The target was a helicase-associated domain-containing protein from a Planctomycetaceae bacterium.

Target sequence, possibly a single domain: MDNNLRFQWYVVALRQFASREGHCRVPALHVEVLEGMEVKLGSFVSYQRQRRRKLREDLNLAQNRGDLEAVRKLESTMRKFKEREEELEAIAGWAWGPLRPGPSSKAARNREIKQLYGNGTQVKALADRYELSRQRIHQIVGPGALTNA

Starting minibinder sequence: SMSPKQVAVLKAKVKKQIAKSQGKPKLLAVLRKIAKKSEESPETGLTDDEMEEVFFDLMEYLPSEAGGEFIAIQDLPS

Co-folded model of the target and the binder:
Amino acid sequence: MDNNLRFQWYVVALRQFASREGHCRVPALHVEVLEGMEVKLGSFVSYQRQRRRKLREDLNLAQNRGDLEAVRKLESTMRKFKEREEELEAIAGWAWGPLRPGPSSKAARNREIKQLYGNGTQVKALADRYELSRQRIHQIVGPGALTNA
Amino acid sequence: SMSPKQVAVLKAKVKKQIAKSQGKPKLLAVLRKIAKKSEESPETGLTDDEMEEVFFDLMEYLPSEAGGEFIAIQDLPS
Repeated sequence: MDNNLRFQWYVVALRQFASREGHCRVPALHVEVLEGMEVKLGSFVSYQRQRRRKLREDLNLAQNRGDLEAVRKLESTMRKFKEREEELEAIAGWAWGPLRPGPSSKAARNREIKQLYGNGTQVKALADRYELSRQRIHQIVGPGALTNA
Repeated sequence: SMSPKQVAVLKAKVKKQIAKSQGKPKLLAVLRKIAKKSEESPETGLTDDEMEEVFFDLMEYLPSEAGGEFIAIQDLPS
């Protein structure tokens, strides 16, 4: 079966999920039902995020060690997947993991941080998840965060 | 990159390993190991297109388990 057709099937499932849930934060174990068929959507989005993250990490390592042949190959691979990344990015609410909001989405990021904090997520875990300092997380959750705000 | 025959053999081995699991395969962990080994041995590893094909094949092969028994995948190094 053509990988492009298979990819599009999962994108349709993701659009259905996003339309229903209002976001693309699909739980890793989530199975979406599309047209009566089970689609392992959580695994799909995790794979897409993991592949992109691995390519970026491998490129950084290859650059640091001066492996120019590896750099060329990795850049070629990243170009091959660019169209797929653009298709995912076109879905409302899509974000690459870890969740790093752009400048225009800092308010949404901060609201999510406040919600997770209010639900019991620790400051250290939030700092790690959003790649922010503990001090920055405290600023986001407010002065009374530690006093049950 | 691997030949088509080598890819088919690898897919069969992965499917066999997952079928021998007690219903708790860690699919993304297996795929991450395969991808890492492909980087370490580029001449015998999978291309990214072949890796994607293996992913889709495995998604179609693996049974859907009720209630998320299809285990959440974690990176092999934490």

All structures and effects on binding described here were computed by a prediction model, not measured in a laboratory.

Trial 1 introduced p.Glu52Ile and p.Phe55Tyr into the binder's third helix. Glu52 had formed salt bridges with target Arg51 and Arg84, while Phe55 had rested against target Ser43, Phe44 and Tyr47. The variant was predicted to perform worse than the starting design, which remained the incumbent. It could not be placed reliably on the target. Removing an acid from beside the arginines was a plausible cause, although neither mutation was tested alone.

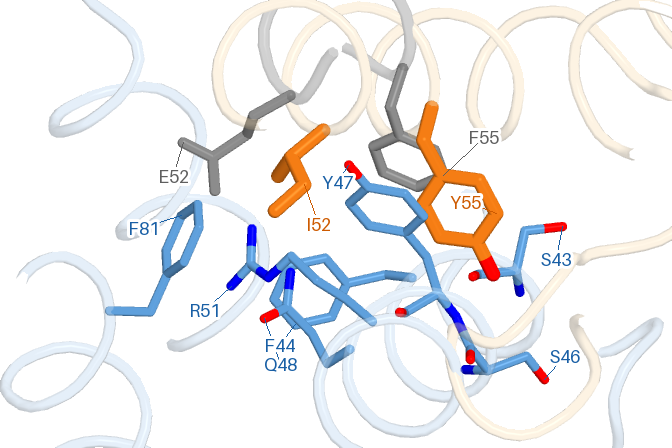
Mutations p.Glu52Ile and p.Phe55Tyr, overlaid on the earlier pose near target Tyr47 and Arg51, with old side chains gray, new ones orange and target residues blue. Here and below, any dashes link polar atoms that lie close in one sampled model; the text counts only contacts that most of the models share.

Trial 2 combined p.Phe55Met, p.Leu62Ile and p.Ala72Lys. Phe55 had covered target Ser43, Phe44 and Tyr47, loop residue Leu62 had shared a backbone hydrogen bond with target Lys40, and Ala72 in helix 4 had lacked a steady partner. Predicted binding was about the same, so the incumbent stayed. In a shifted pose, Met55 kept only target Tyr47, while binder Met59 picked up target Phe44, perhaps compensating. Ile62 preserved the backbone bond.

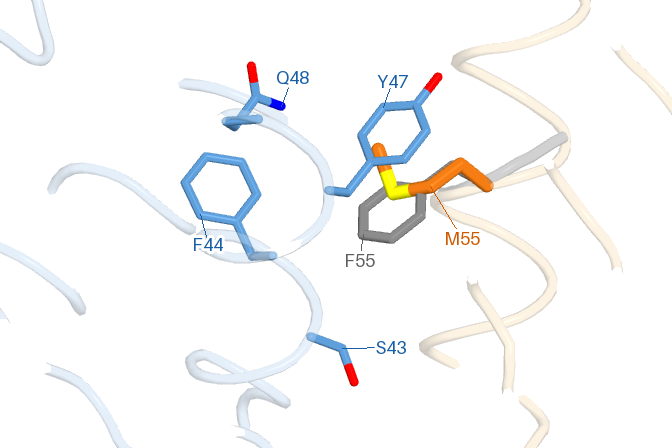
Mutation p.Phe55Met beside target Ser43, Phe44 and Tyr47.

Trial 3 made p.Val14Ile in helix 1, where valine had no lasting contact with the target. The variant was expected to roughly match the incumbent as a binder and was not kept. Ile14 found no partner either. The pose moved and binder Leu28 left target Ser46 and Tyr47, suggesting that this packing was dispensable.

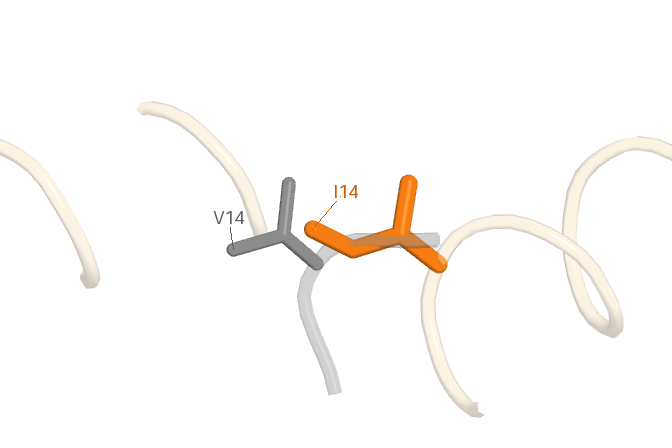
Mutation p.Val14Ile, with no target residue near enough to draw.

Trial 4 tested p.Phe55His, replacing the ring that lay against target Ser43, Phe44 and Tyr47. The mutation appeared beneficial to modelled binding and gave a new incumbent. His55 retained only target Tyr47. As the binder shifted, its Asp48 gained a salt bridge to target Arg51 and its Met59 reached target Phe44, while its Leu28 packing and its Glu39 bridge to target Lys54 disappeared. The smaller ring may have let helix 3 settle more favorably.

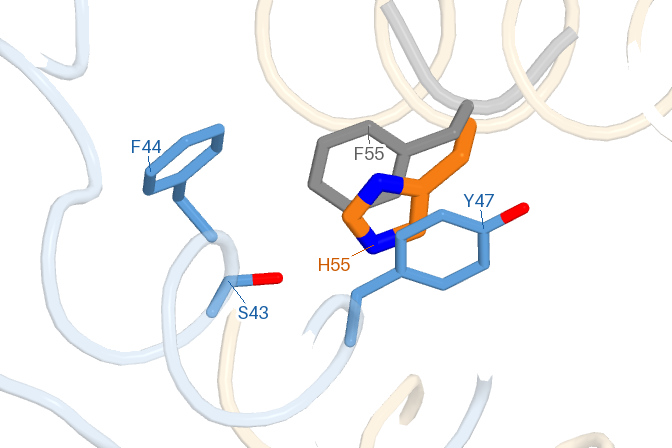
Mutation p.Phe55His beside target Ser43, Phe44 and Tyr47.

Trial 5 joined p.Gln6Trp, p.His55Val and p.Phe56Tyr. Gln6 in helix 1 had grazed target Lys54, His55 had leaned on target Tyr47, and Phe56 had nestled among target Asn3, Arg6, Phe7, Tyr10 and Phe44. The computed effect on binding was unfavorable. Trp6 had no steady partner, Val55 kept its target tyrosine, and Tyr56 lacked the contact with target Phe7. The pose shifted, breaking the bridge from binder Asp48 to target Arg51. Valine's poor fit to helices might have contributed, but the cause was not isolated.

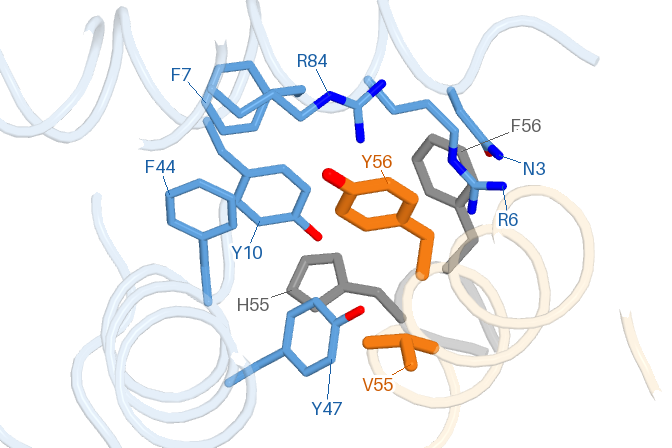
Mutations p.Phe56Tyr and p.His55Val near target Arg6, Tyr10 and Tyr47, with the old binder overlaid on the new pose.

Trial 6 placed p.Phe70Lys in helix 4, where the incumbent's phenylalanine had no persistent target contact. Predicted association was disfavored relative to the incumbent. Lys70 only brushed target Ser43 and Ser46. These contacts did not explain the decline, though the ring may have supported the binder's own fold.

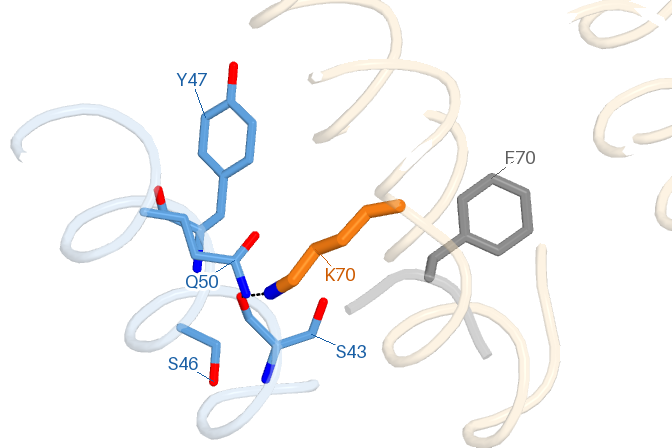
Mutation p.Phe70Lys near target Ser43, Ser46, Tyr47 and Gln50.

Trial 7 brought together p.Arg32Lys, p.His55Met and p.Ser64Pro. Arg32 in helix 2 had no steady partner, His55 had touched target Tyr47, and Ser64 had hydrogen-bonded to target Glu38. This form was predicted to perform far better than the incumbent, and all three mutations were carried forward. Lys32 stayed unengaged, Met55 kept target Tyr47, and Pro64 settled against target Leu29, Val31 and Lys40. Binder Met59 and Ile71 gained target Tyr47 and Ser46, respectively. Proline plausibly stiffened the start of helix 4 while covering a nonpolar patch, but its share of the gain was unknown.

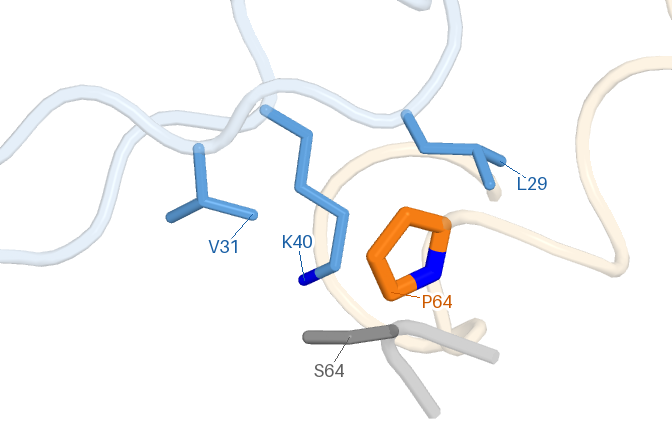
Mutation p.Ser64Pro near target Leu29, Val31 and Lys40, with the old binder overlaid on the new pose.

Trial 8 comprised p.Met51Glu, p.Ala72Glu and p.Gln74Ala. Met51 in helix 3 had skimmed target Tyr47 and Arg51; in helix 4, Ala72 had been unengaged and Gln74 had lain against target Tyr47 and Gln50. The mutations made predicted binding weaker. The pose moved, and none of the new side chains held a target contact. Lost glutamine packing or the added negative charge could have been responsible.

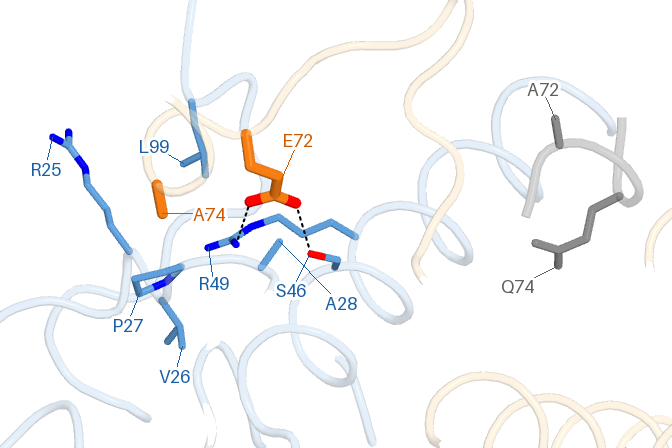
Mutations p.Gln74Ala and p.Ala72Glu with target Arg25, Ala28, Ser46 and Arg49, the old binder overlaid on the new pose.

Trial 9 paired p.Pro63Gln with p.Ile71Trp. Loop residue Pro63 had lightly touched target Lys40, and Ile71 in helix 4 had fitted against target Ser43, Ser46, Tyr47 and Gln50. The incumbent was expected to remain the better binder. Gln63 kept the faint contact, but Trp71 held only target Ser43 and Tyr47, and binder Asp75 lost a salt bridge to target Arg53. The indole may have been too bulky, or the loop too flexible without proline.

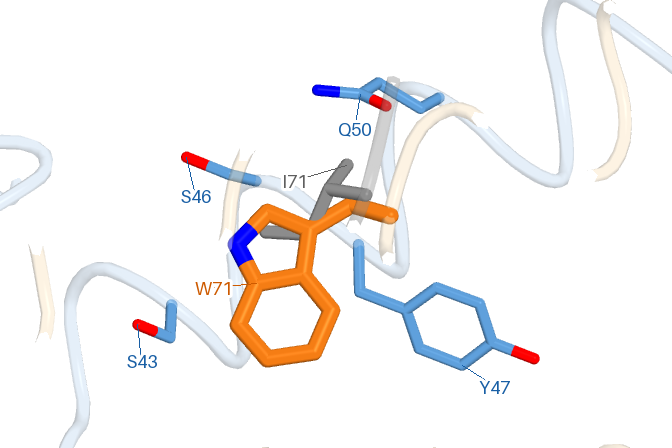
Mutation p.Ile71Trp beside target Ser43, Ser46, Tyr47 and Gln50.

Trial 10 made p.Glu65Leu in helix 4, where glutamate had just reached target Leu29. The mutation appeared strongly detrimental to modelled binding. Leu65 made the same marginal contact, while binder Pro64 lost target Val31 and binder Ile71 lost target Ser43 and Ser46. The hydrophobic replacement apparently disturbed the seating of the helix without adding useful packing.

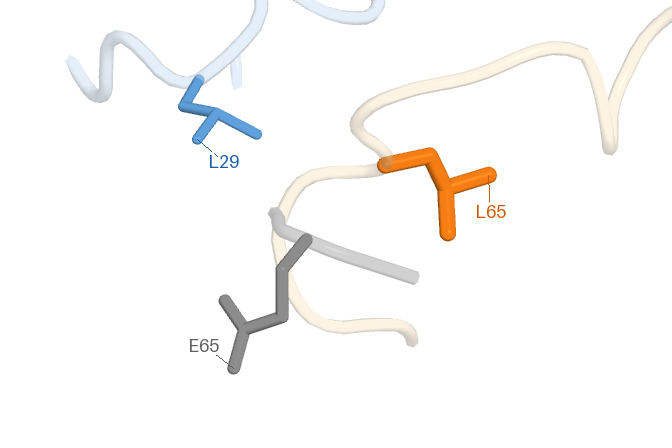
Mutation p.Glu65Leu beside target Leu29.

Trial 11 tested p.Phe56Tyr alone, at the helix 3 position surrounded by target Asn3, Arg6, Phe7, Tyr10 and Phe44. The computed effect on binding was favorable, and the variant became the incumbent. Tyr56 kept all those neighbors except Phe7, along with the backbone hydrogen bond to target Arg6. Its hydroxyl may have suited the site's polar edge, although no new bond explained the gain. The result pointed to the accompanying mutations as the likelier problem in trial 5.

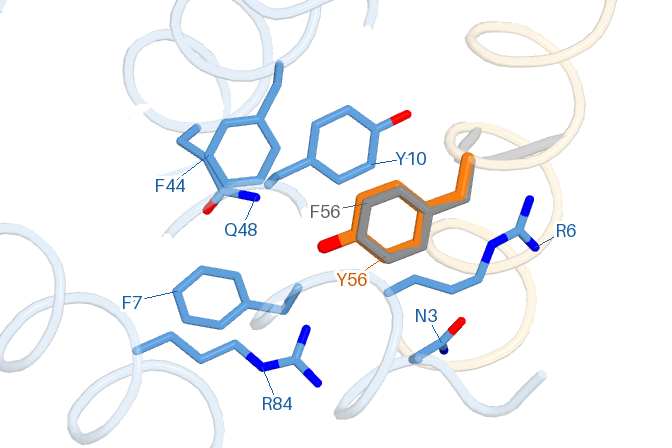
Mutation p.Phe56Tyr among target Asn3, Arg6, Phe7, Tyr10 and Phe44.

Trial 12 introduced p.Asp75His late in helix 4, where aspartate had packed against target Gln50 and hydrogen-bonded to it. Predicted association was heavily disfavored relative to the incumbent. His75 instead met target Lys54, Leu55 and Asp58, hydrogen-bonding to the last. In the shifted pose, binder Pro64 lost target Val31 and Lys40, and binder Ile71 lost target Ser43. The new contacts seemed a poor exchange for the helix's earlier placement.

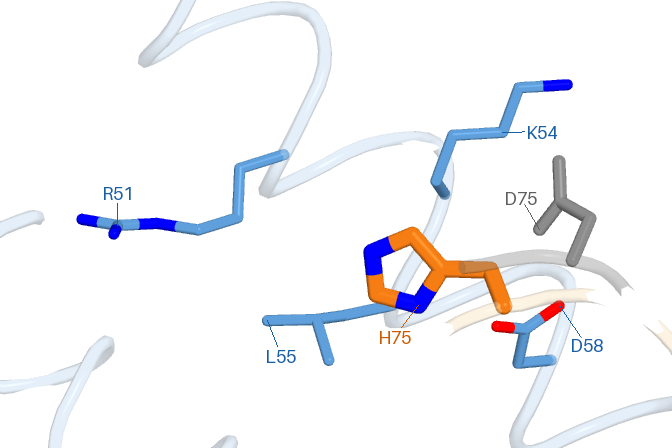
Mutation p.Asp75His near target Lys54, Leu55 and Asp58, with the old binder overlaid on the new pose.

Trial 13 made p.Met51Lys, replacing a methionine that by then rested on target Tyr47. The mutation made predicted binding much weaker. Lys51 found no stable partner, the pose changed, and binder Ile71 came away from target Ser43, Ser46 and Tyr47. Together with the glutamate in trial 8, this suggested that a charge of either sign suited the position less than a nonpolar chain.

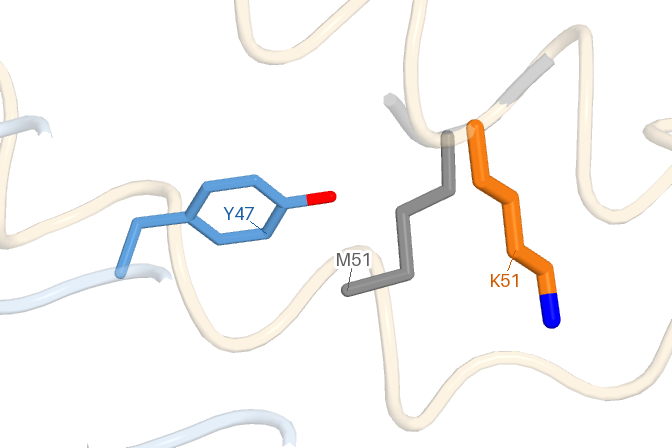
Mutation p.Met51Lys beside target Tyr47.

Trial 14 combined p.Asp49Thr and p.Pro77Lys. Asp49 in helix 3 had shared a backbone hydrogen bond with target Asn3, and Pro77 in the tail had grazed target Lys54. The incumbent was expected to be the better binder by far. Both contacts survived, but the pose shifted and binder Ile71 and Gln74 lost some packing. Each mutation made the binder more positive, which may have been costly against a surface rich in lysine and arginine.

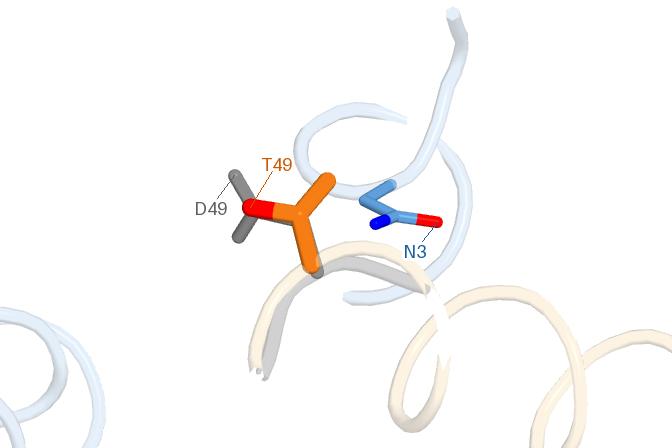
Mutation p.Asp49Thr beside target Asn3.

Trial 15 put p.Leu76Asp in the tail, where leucine had formed a backbone hydrogen bond with target Lys54. The mutation appeared detrimental to computed binding. Asp76 lost that bond and merely brushed the lysine, forming no salt bridge. Helix 3 gained contacts, but these apparently did not offset a looser tail.

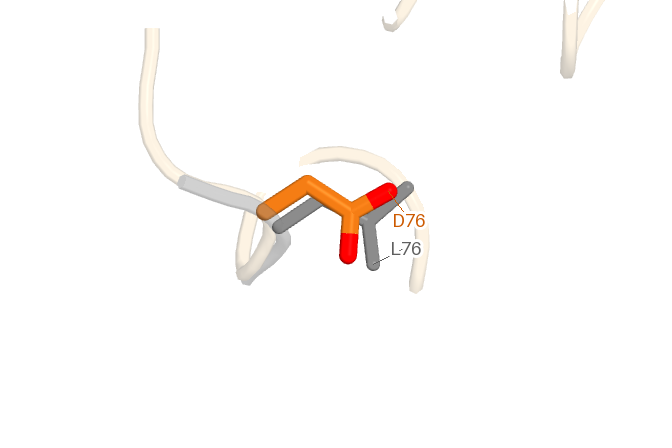
Mutation p.Leu76Asp, with no target residue near enough to draw.

Trial 16 tested p.Asp75Met, again replacing the aspartate hydrogen-bonded to target Gln50. The predicted effect on binding was strongly unfavorable. Met75 still lay against the glutamine but made no hydrogen bond. Since histidine had also forfeited this bond, a short, acidic acceptor seemed to matter more here than packing alone.

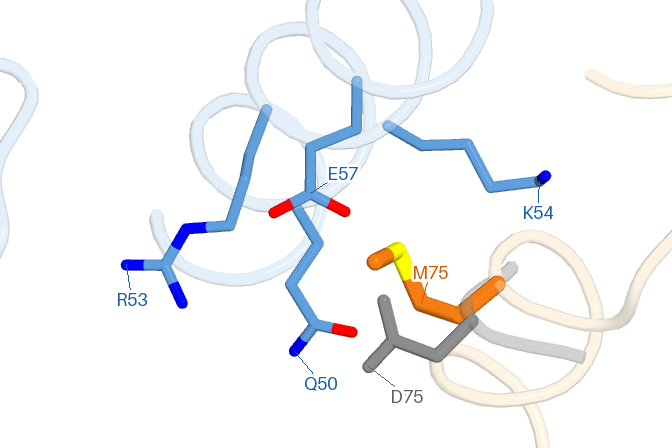
Mutation p.Asp75Met near target Gln50, Arg53 and Lys54.

Trial 17 made p.Gln74Val in helix 4, where glutamine had stretched along target Tyr47 and Arg51. Modelled association was greatly disfavored relative to the incumbent. Val74 held no target contact, and binder Ile71 lost target Ser46. Like alanine in trial 8, valine was probably too short to span the gap.

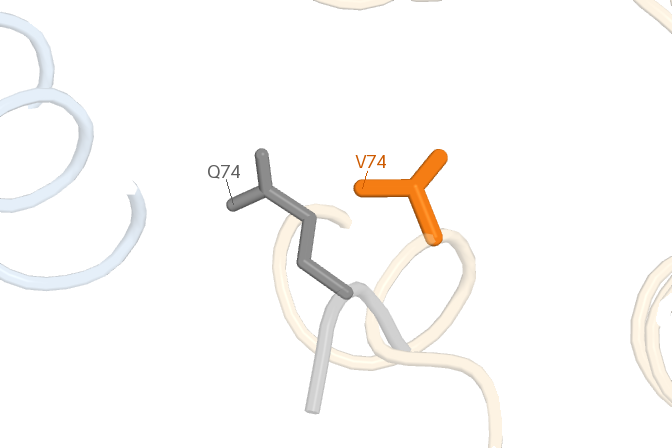
Mutation p.Gln74Val, with the old binder overlaid on the new pose and no target residue near enough to draw.

Trial 18 paired p.Lys13Gln with p.Met59Ile. Lys13 in helix 1 had no steady partner; Met59 in helix 3 had touched target Tyr10, Ser43, Phe44 and Tyr47, with a backbone hydrogen bond to target Lys40. This form was predicted to perform better than the incumbent, and both mutations were kept. Gln13 remained unengaged. Ile59 gave up target Phe44 and the backbone bond but packed against target Lys40. Binder Asp48 and Asp49 engaged target Lys80, and binder Glu52 hydrogen-bonded to target Asn3. Isoleucine may have seated the helix better, although removing a positive charge could also have helped.

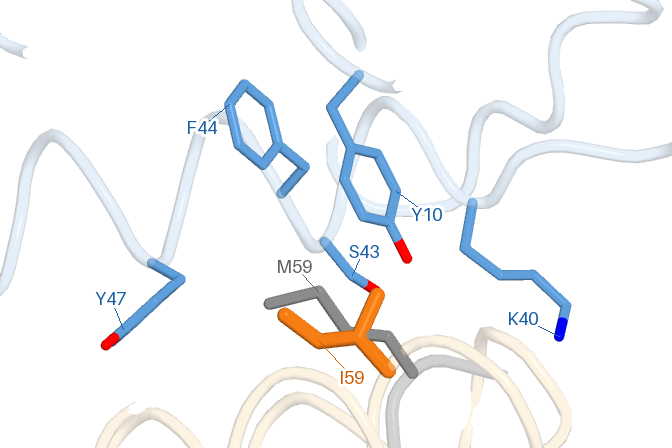
Mutation p.Met59Ile among target Tyr10, Lys40, Ser43, Phe44 and Tyr47.

The best design overall came from trial 18 and carried p.Lys13Gln, p.Arg32Lys, p.Phe55Met, p.Phe56Tyr, p.Met59Ile and p.Ser64Pro. It was predicted to bind far better than the start, with a confidently modelled interface.

Final sequence: SMSPKQVAVLKAQVKKQIAKSQGKPKLLAVLKKIAKKSEESPETGLTDDEMEEVMYDLIEYLPPEAGGEFIAIQDLPS

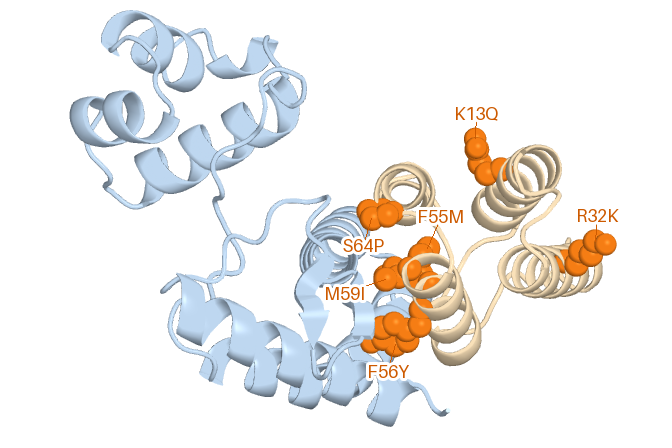
The whole final complex, with the target pale blue, the binder pale orange and side chains that differ from the start as orange spheres.

The predictions favored an interface carried by binder helices 3 and 4. On helix 3, they preferred tyrosine at 56 among the target's aromatic residues, methionine over a charged residue at 51, and histidine or methionine at 55 against target Tyr47. Acids surrounded this core: binder Asp49 paired with target Lys80, binder Glu52 with target Arg51 and Arg84, and binder Asp57 and Glu60 with target Arg6. Binder Ile59 and Pro64 supplied compact nonpolar packing around target Lys40, though they, like Met55, were favored only in combination with other mutations.

Further along the binder, the predictions favored keeping Glu65, an aliphatic Ile71, a long Gln74 reaching target Tyr47 and Arg51, Asp75 hydrogen-bonded to target Gln50, and Leu76 with its backbone bond to target Lys54. They argued against shortening position 74, replacing the acids at 65 or 75, putting lysine at 51 or 70 or aspartate at 76, and, less certainly, enlarging position 71.